Mutations in a nanobody directed at an ASCH domain-containing protein

The target was an ASCH domain-containing protein from Alphaproteobacteria, possibly represented here by a single domain. The binder was a nanobody of 122 residues, numbered sequentially along its chain. Every statement about structure or binding below rests on computation rather than experiment.

Target sequence: MRMGYTGWALPEEERARLLTLVPARYERLIAHHVTREYNVPEGHPLPAATAGDVVGVVDDGEGVQALIVEIDGTTDRPDGSTNHITWSLGPGRQPVESNSVIAGYGWRPVEPVTIRLEPRFFPL

Starting nanobody: QVQLQESGGGLVQAGGSLRLSCAASGSISGPNIMGWYRQAPGKEREFVATITSKGITEYADSVKGRFTISRDNAKNTVYLQMNSLKPEDTAVYYCAVRLRLPGAVPRFRSYWGQGTQVTVSS

Structure prediction before any mutation:
Amino acid sequence: MRMGYTGWALPEEERARLLTLVPARYERLIAHHVTREYNVPEGHPLPAATAGDVVGVVDDGEGVQALIVEIDGTTDRPDGSTNHITWSLGPGRQPVESNSVIAGYGWRPVEPVTIRLEPRFFPL
Amino acid sequence: QVQLQESGGGLVQAGGSLRLSCAASGSISGPNIMGWYRQAPGKEREFVATITSKGITEYADSVKGRFTISRDNAKNTVYLQMNSLKPEDTAVYYCAVRLRLPGAVPRFRSYWGQGTQVTVSS
């Protein structure tokens, strides 16, 4: 049984367009996906949505930059955490820290930008 | 303004346990994130664990299931319980506090401790 997580991949064309609107601040570019459900078996149902809106940004000023995404009318994941794309990371930072930064600081609203998203299973 | 003091490091055999503490003094108010980072010789400093002021935790994959972060908000102190220690856990462990400062324009400030050595012998 292969374990992983479900969510959405950010298509390369959308990624390139979003990068022109929100430049990466830190040297390690991520800009890869939105996680929906972590630690599920392969074959777990994929989300149905194929689009979302970037509605916010957060940057802790020390190496974690993320975009907040509204999907199906909510920024909430099923577990109560927040839909987001880890955007860029500084040295020694990891993508999982975006959860703490968002939960700890909140985020700044921005004019919404609609993006395509591709439902996907990501293996661990 | 904020001063951090780590304690609890030392030498331990593989499979053993240590508990690190970090007390923050000075003015801490509003949303904040406390955490632990580590740096082994010749390597970059890396994320270990964080905990928000509301108790939400995150861990590096390499320590999940072995390390537990907790905090005492009344004492502005963060703890790292390290179990099942391995030689690769050998590093200087740094405490960090990241604050969102009050004001209309969001400002952020980070403070770092001086570090405490953890050495795990095989």
């Amino acid at each position: 049984m292969r374990m992983g997580y479900t969510g959405w991949a950010l298509p390369e064309e959308e990624r390139a367009r979003l990068l022109t609107l929100v430049p990466a601040r830190y040297e390690r570019l991520i800009a890869h996906h939105v996680t929906r459900e972590y630690n599920v078996p392969e074959g777990h149902p994929l989300p149905a949505a194929t689009a979302g809106d970037v509605v916010g940004v957060v940057d802790d000023g020390e190496g974690v930059q993320a975009l907040i995404v509204e999907i199906d009318g909510t920024t909430d994941r099923p577990d109560g955490s927040t839909n987001h794309i880890t955007w860029s990371l500084g040295p020694g930072r990891q993508p999982v820290e975006s959860n703490s930064v968002i939960a700890g600081y909140g985020w700044r609203p921005v004019e919404p930008v609609t993006i395509r998203l591709e439902p996907r299973f990501f293996p661990l | 303004q904020v001063q951090l003091q780590e304690s609890g490091g030392g030498l331990v055999q593989a499979g053993g346990s240590l508990r690190l503490s970090c007390a923050a003094s000075g003015s801490i108010s509003g949303p904040n994130i406390m955490g632990w980072y580590r740096q082994a010789p010749g390597k970059e400093r890396e994320f270990v664990a964080t905990i928000t002021s509301k108790g939400i935790t995150e861990y590096a994959d390499s320590v999940k299931g072995r390390f537990t972060i907790s905090r005492d908000n009344a004492k502005n102190t963060v703890y790292l319980q390290m179990n099942s220690l391995k030689p690769e856990d050998t590093a200087v462990y740094y405490c960090a506090v990241r604050l969102r400062l009050p004001g209309a324009v969001p400002r952020f400030r980070s403070y770092w401790g001086q570090g405490t050595q953890v050495t795990v012998s095989s």

The site on the target comprised helical residues between V96 and Y105, the strand residues Y38 and D59, and the loop residues D60 to E62, G92 to Q94 and L124. Each mutant was made from, and compared with, the best design so far, called the reference. The first reference was the starting nanobody, which could not be placed on the target with confidence.

(1) The CDR1 mutations P31L and I33T were predicted to destabilize the complex. Neither mutant nor reference had a reliable pose, so no contact could explain the difference. The starting design was kept.

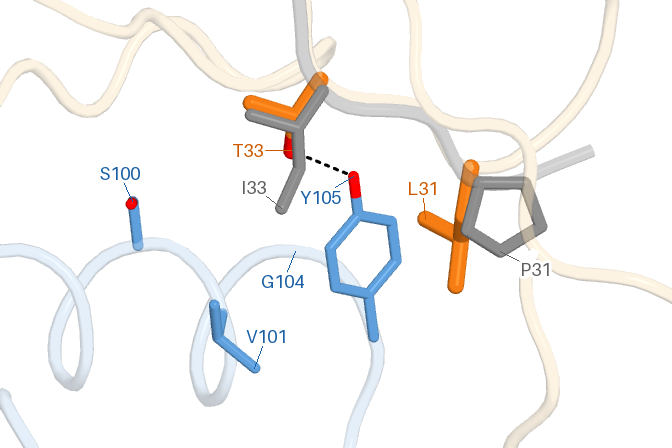
I33T and P31L near target S100, V101, G104 and Y105, with old side chains in gray, new ones in orange and target residues in blue. Each close-up shows one of several predicted models, with close polar atoms joined by dashes; only those that persist from model to model count as bonds in the text.

(2) With L99V and R100G in CDR3, the nanobody was expected to bind less well. The pair shortened one side chain and removed another, positively charged one, but the pose remained uncertain and neither could be singled out. Both were dropped.

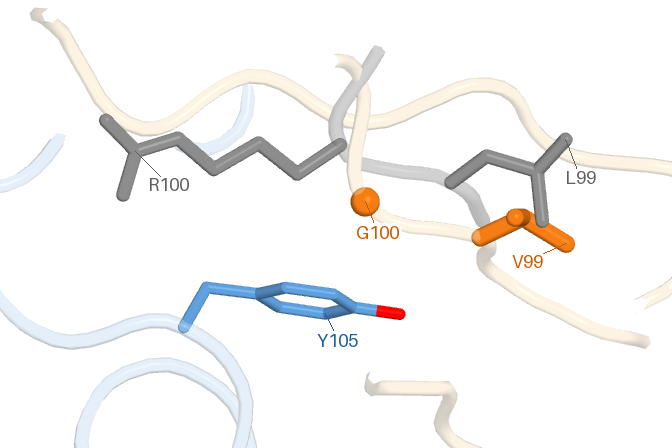
R100G and L99V, shown with target Y105.

(3) The prediction for I33Q alone was that it weakened binding. A polar amide replaced a hydrophobic side chain in CDR1, which may indicate a need for nonpolar surface there, although no dependable pose supported that inference. The reference was unchanged.

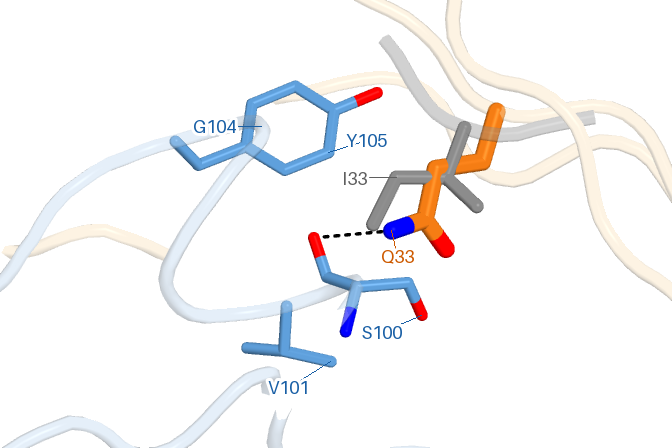
I33Q beside target S100, V101, G104 and Y105.

(4) Introduced together, P31S in CDR1 and S110Y in CDR3 compromised the predicted affinity. One removed a backbone constraint and the other added bulk. With the nanobody still not confidently placed, the cause was unclear, and neither was retained.

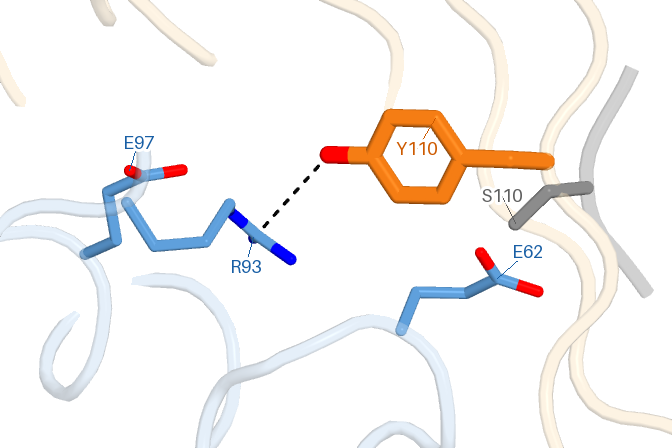
S110Y with target E62, R93 and E97.

(5) The computed consequence of T52P and I56P, both in CDR2, was strengthened binding. A confident pose now emerged, in which P52 packed against target S100 and P56 grazed target S100 and A103. Proline restricts the backbone and may have settled the loop against the helix, though the separate contributions were unknown. This mutant became the reference.

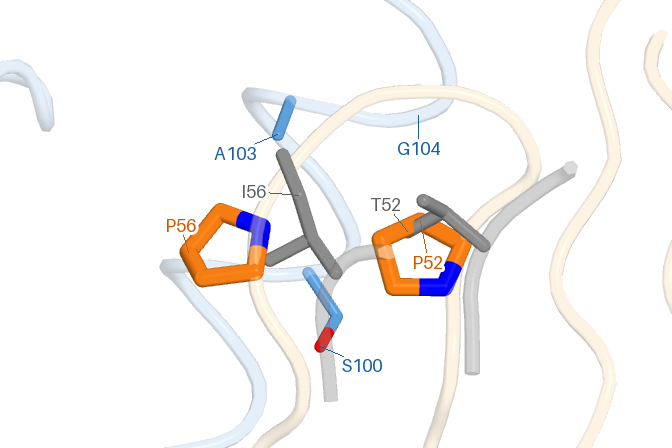
T52P and I56P with target S100, A103 and G104.

(6) Against that reference, I33Y in CDR1 with R100K in CDR3 was predicted to be weaker. Binder I33 had rested on target S100, V101 and Y105, while binder R100 had packed on target Y105 and hydrogen-bonded to its backbone. The mutant had no reliable pose, so the loss could not be traced to either residue, and it was discarded.

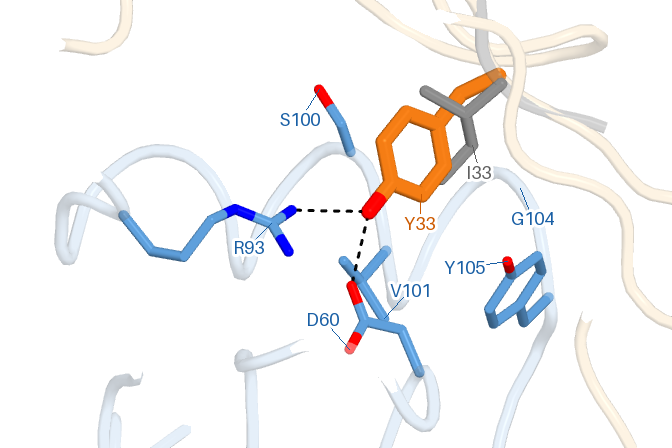
I33Y among target D60, R93, S100, V101, G104 and Y105.

(7) R100K paired with A104P, also in CDR3, stabilized the modelled complex. Binder K100 reproduced the arginine's packing and backbone hydrogen bond at target Y105, as another long, basic side chain might. Binder position 104 made no persistent target contact before or after. The contacts therefore did not explain the gain, although the proline may have stiffened the loop. Both mutations were carried forward.

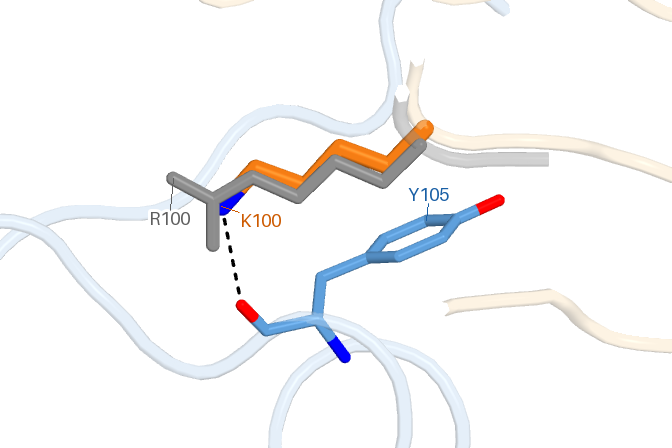
R100K next to target Y105.

(8) With P52T and E58V in CDR2, the nanobody was expected to bind better. The restored T52 packed on target A103 and G104, whereas the proline had lain on target S100. Binder V58 kept the glutamate's contacts with target V96 and N99 and added S100, and valine plausibly suited this uncharged patch better than a carboxylate. Elsewhere, binder I33 gained packing on target G104 and binder P56 on target A103, while binder F47 lost a main-chain hydrogen bond to target G92. The pair, whose effects were not separated, entered the reference.

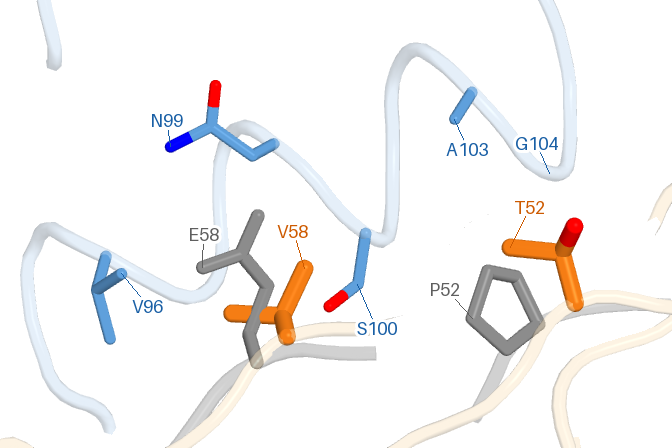
E58V and P52T along target V96, N99, S100, A103 and G104.

(9) The prediction for K100E and S110I in CDR3 was that they greatly weakened binding. Binder K100 had packed on target Y105 and bonded to its backbone, and binder S110 had hydrogen-bonded to target E62. Neither glutamate nor isoleucine has a side chain that normally donates such bonds, so either could have caused the pose to become unreliable. Both were rejected.

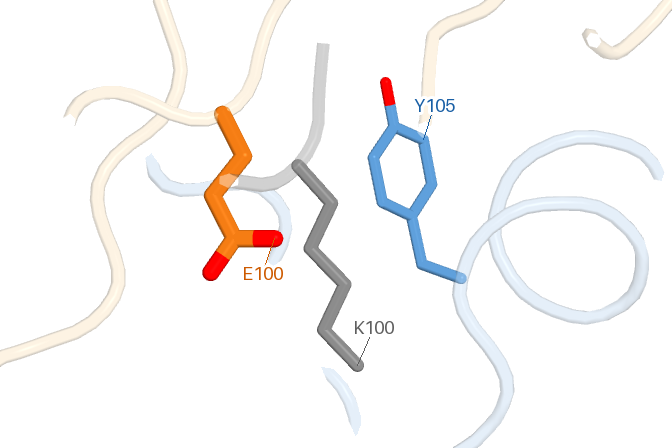
K100E beside target Y105.

(10) Introduced alone, the CDR2 reversion P56I compromised the predicted affinity. Isoleucine packed on target A103 just as proline had, so the contacts offered no explanation. P56 stayed in the reference.

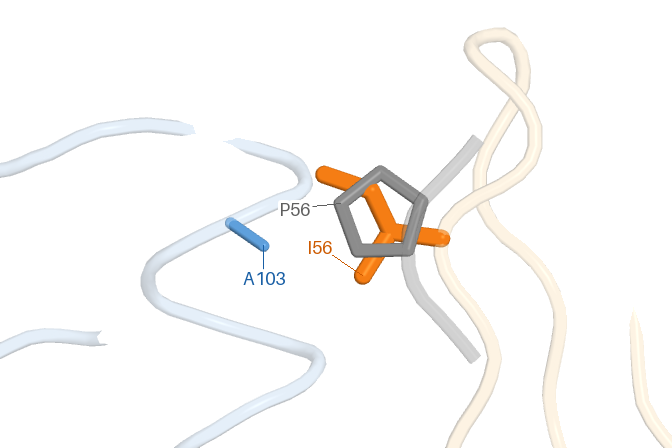
P56I with target A103.

(11) The computed consequence of Y59K in CDR2 and K100S in CDR3 was severely weakened binding. Binder Y59 had only brushed target V96, whereas K100 had both packed on and hydrogen-bonded to target Y105. No trustworthy pose remained. Serine may have been too short to stand in for lysine, but Y59K could also have contributed. Neither was kept.

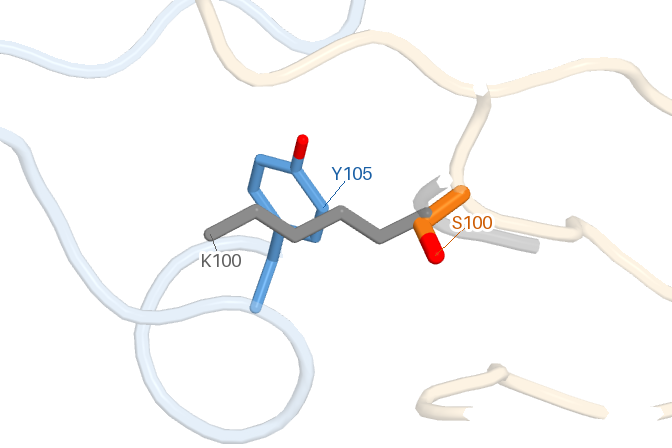
K100S with target Y105.

(12) Relative to the reference, T50F in CDR2 was predicted to be far weaker. Binder T50 had hydrogen-bonded to target S100, and the mutant could no longer be placed confidently. Phenylalanine lacks the hydroxyl and is much larger, so it probably both removed the bond and crowded the helix. T50 was retained.

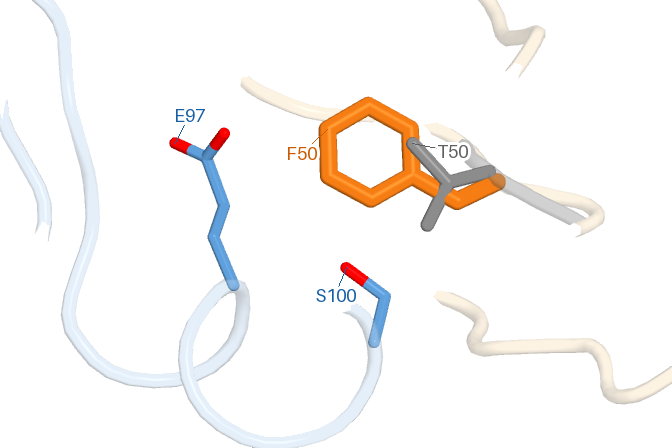
T50F near target E97 and S100.

(13) I33Y, now on its own, markedly stabilized the modelled complex. Isoleucine had packed on target S100, G104 and Y105; tyrosine covered S100, V101 and Y105, its broad ring plausibly fitting this face of the helix better. Binder T50 gained packing on target S100, and binder L99 gained a backbone hydrogen bond to target Y105 as binder R98 lost one. Binder P56 no longer packed on target A103. Mutant 6 had also carried Y33 and K100, so the benefit apparently depended on the intervening changes at binder positions 52, 58 or 104. This mutant became the reference.

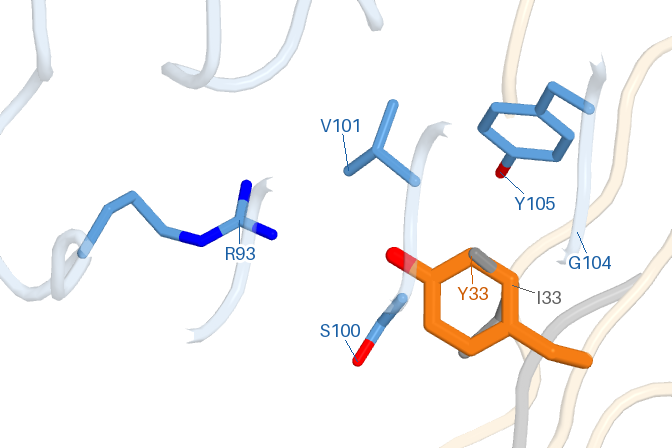
I33Y with target R93, S100, V101, G104 and Y105.

(14) With Y33D in CDR1 and V58L in CDR2, the nanobody was expected to bind much less well. Binder Y33 had covered target S100, V101 and Y105, and binder V58 had lain against target N99 and S100. The mutant's pose was uncertain. Replacing the ring with a short acid seemed the harsher change, but the larger leucine was not tested separately. Both were dropped.

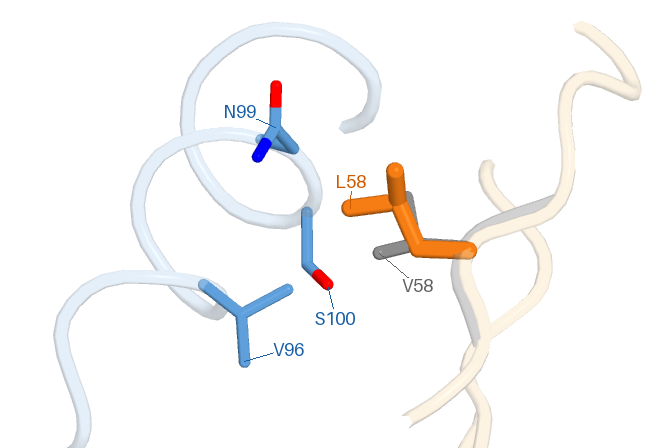
V58L, laid onto the earlier design's pose, with target V96, N99 and S100.

(15) The prediction for L99F and F108R in CDR3 was that they sharply weakened binding. Binder F99 made only glancing contact with target Y105, without the backbone hydrogen bond of L99. Binder R108 kept the phenylalanine's contacts with target D60 and Y105 and added G61, but formed no salt bridge with the aspartate. Binder F47 gained contacts with target G92 and Q94, and binder V58 with target V96, while binder T50, T52 and V58 lost packing on target S100, G104 and N99, respectively. The nanobody appeared to have shifted along the helix, away from Y105. The reference stood.

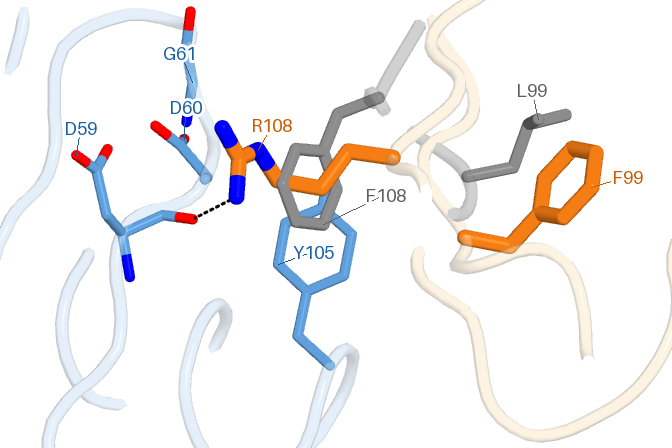
F108R and L99F with target D59, D60, G61 and Y105.

(16) Introduced into the current reference, P56I improved the predicted affinity. Proline now scarcely reached target A103, and isoleucine restored packing there, although binder T52 lost its packing on target G104. In mutant 10 the same mutation had replaced a proline that already packed on A103, which may explain the opposite outcomes. I56 was carried forward.

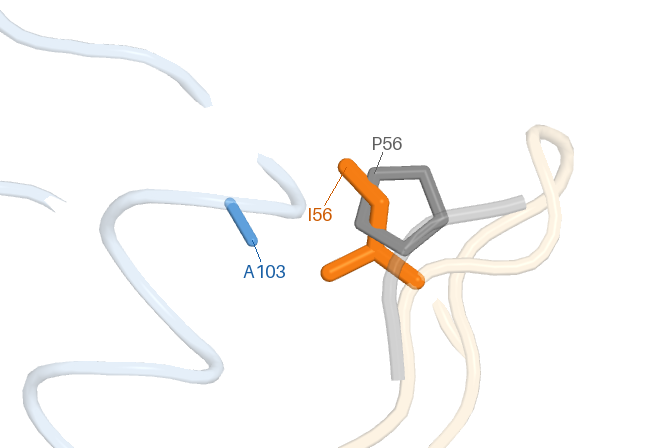
P56I beside target A103.

(17) The computed consequence of Y33N in CDR1 and R109T in CDR3 was greatly weakened binding. Binder N33 hydrogen-bonded to the backbone of target S100 and still touched Y105, but lacked the tyrosine's packing on S100 and V101. Binder T109 lost the arginine's marginal contact with target E62. Hydrogen bonds from binder T50 to target S100 and binder L99 to target Y105 disappeared, as did packing of binder D61 on target Y38. New packing by binder F47, T52 and V58 evidently did not compensate. Loss of the ring was the likelier cause, though it was not isolated, and the mutant was rejected.

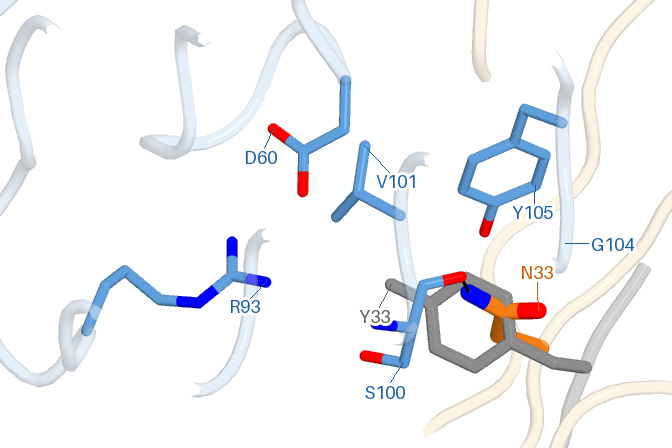
Y33N among target D60, R93, S100, V101, G104 and Y105.

(18) Compared with the reference, R98Q in CDR3 was predicted to be far weaker. Binder R98 had formed a salt bridge with target E62, despite lying near the like charge of target R93. Glutamine only skimmed target D60, R93 and Y105. The salt bridge was apparently worth more than any relief from repulsion, and R98 was kept.

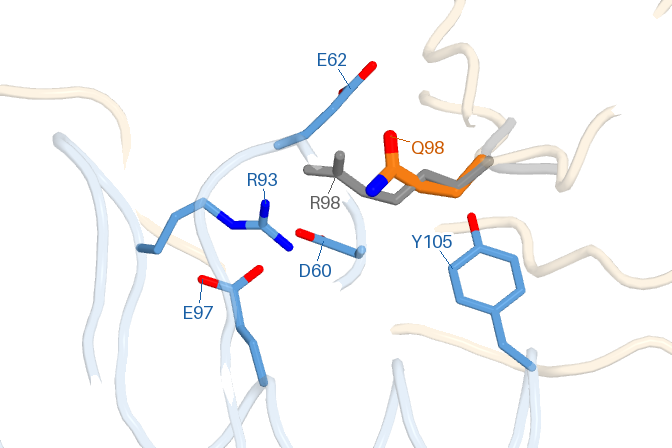
R98Q with target D60, E62, R93, E97 and Y105.

The best design overall was mutant 16, which had a confident modelled interface and was predicted to bind far better than the starting nanobody. It differed from the start by I33Y, E58V, R100K and A104P, both CDR2 prolines having reverted.

Final nanobody: QVQLQESGGGLVQAGGSLRLSCAASGSISGPNYMGWYRQAPGKEREFVATITSKGITVYADSVKGRFTISRDNAKNTVYLQMNSLKPEDTAVYYCAVRLKLPGPVPRFRSYWGQGTQVTVSS

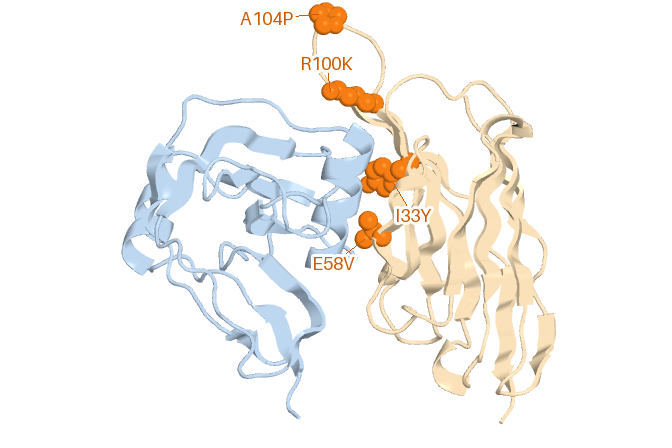
The whole final complex, with the target in pale blue, the binder in pale orange and side chains that differ from the start as orange spheres.

The predictions favored a binder that covered the target helix with closely fitted, mostly uncharged side chains. These were tyrosine at binder position 33 over target S100, V101 and Y105, a small hydroxyl at position 50 for target S100, valine at position 58 against target N99 and S100, and a side chain at position 56 able to reach target A103. Target Y105 was further enclosed by binder P31, F108, the backbone of L99 and a long, basic residue at position 100. At the acidic loop, the models favored arginine at binder position 98 for target E62, which binder S110 also hydrogen-bonded. The framework contributed too, with binder Y37 bonding to target E97, binder F47 packing on target V96 and E97, and binder D61 meeting target Y38.

The clearest changes to avoid, on these predictions, were a bulky ring at binder position 50 and loss of the charge at position 98. Smaller polar residues at position 33, short or acidic ones at position 100, and L99F with F108R were also disfavored, though mostly on the evidence of paired mutations. The preferences at positions 33 and 56 depended on the rest of the binder, so a mutation predicted to weaken binding in one background could be worth retesting in another.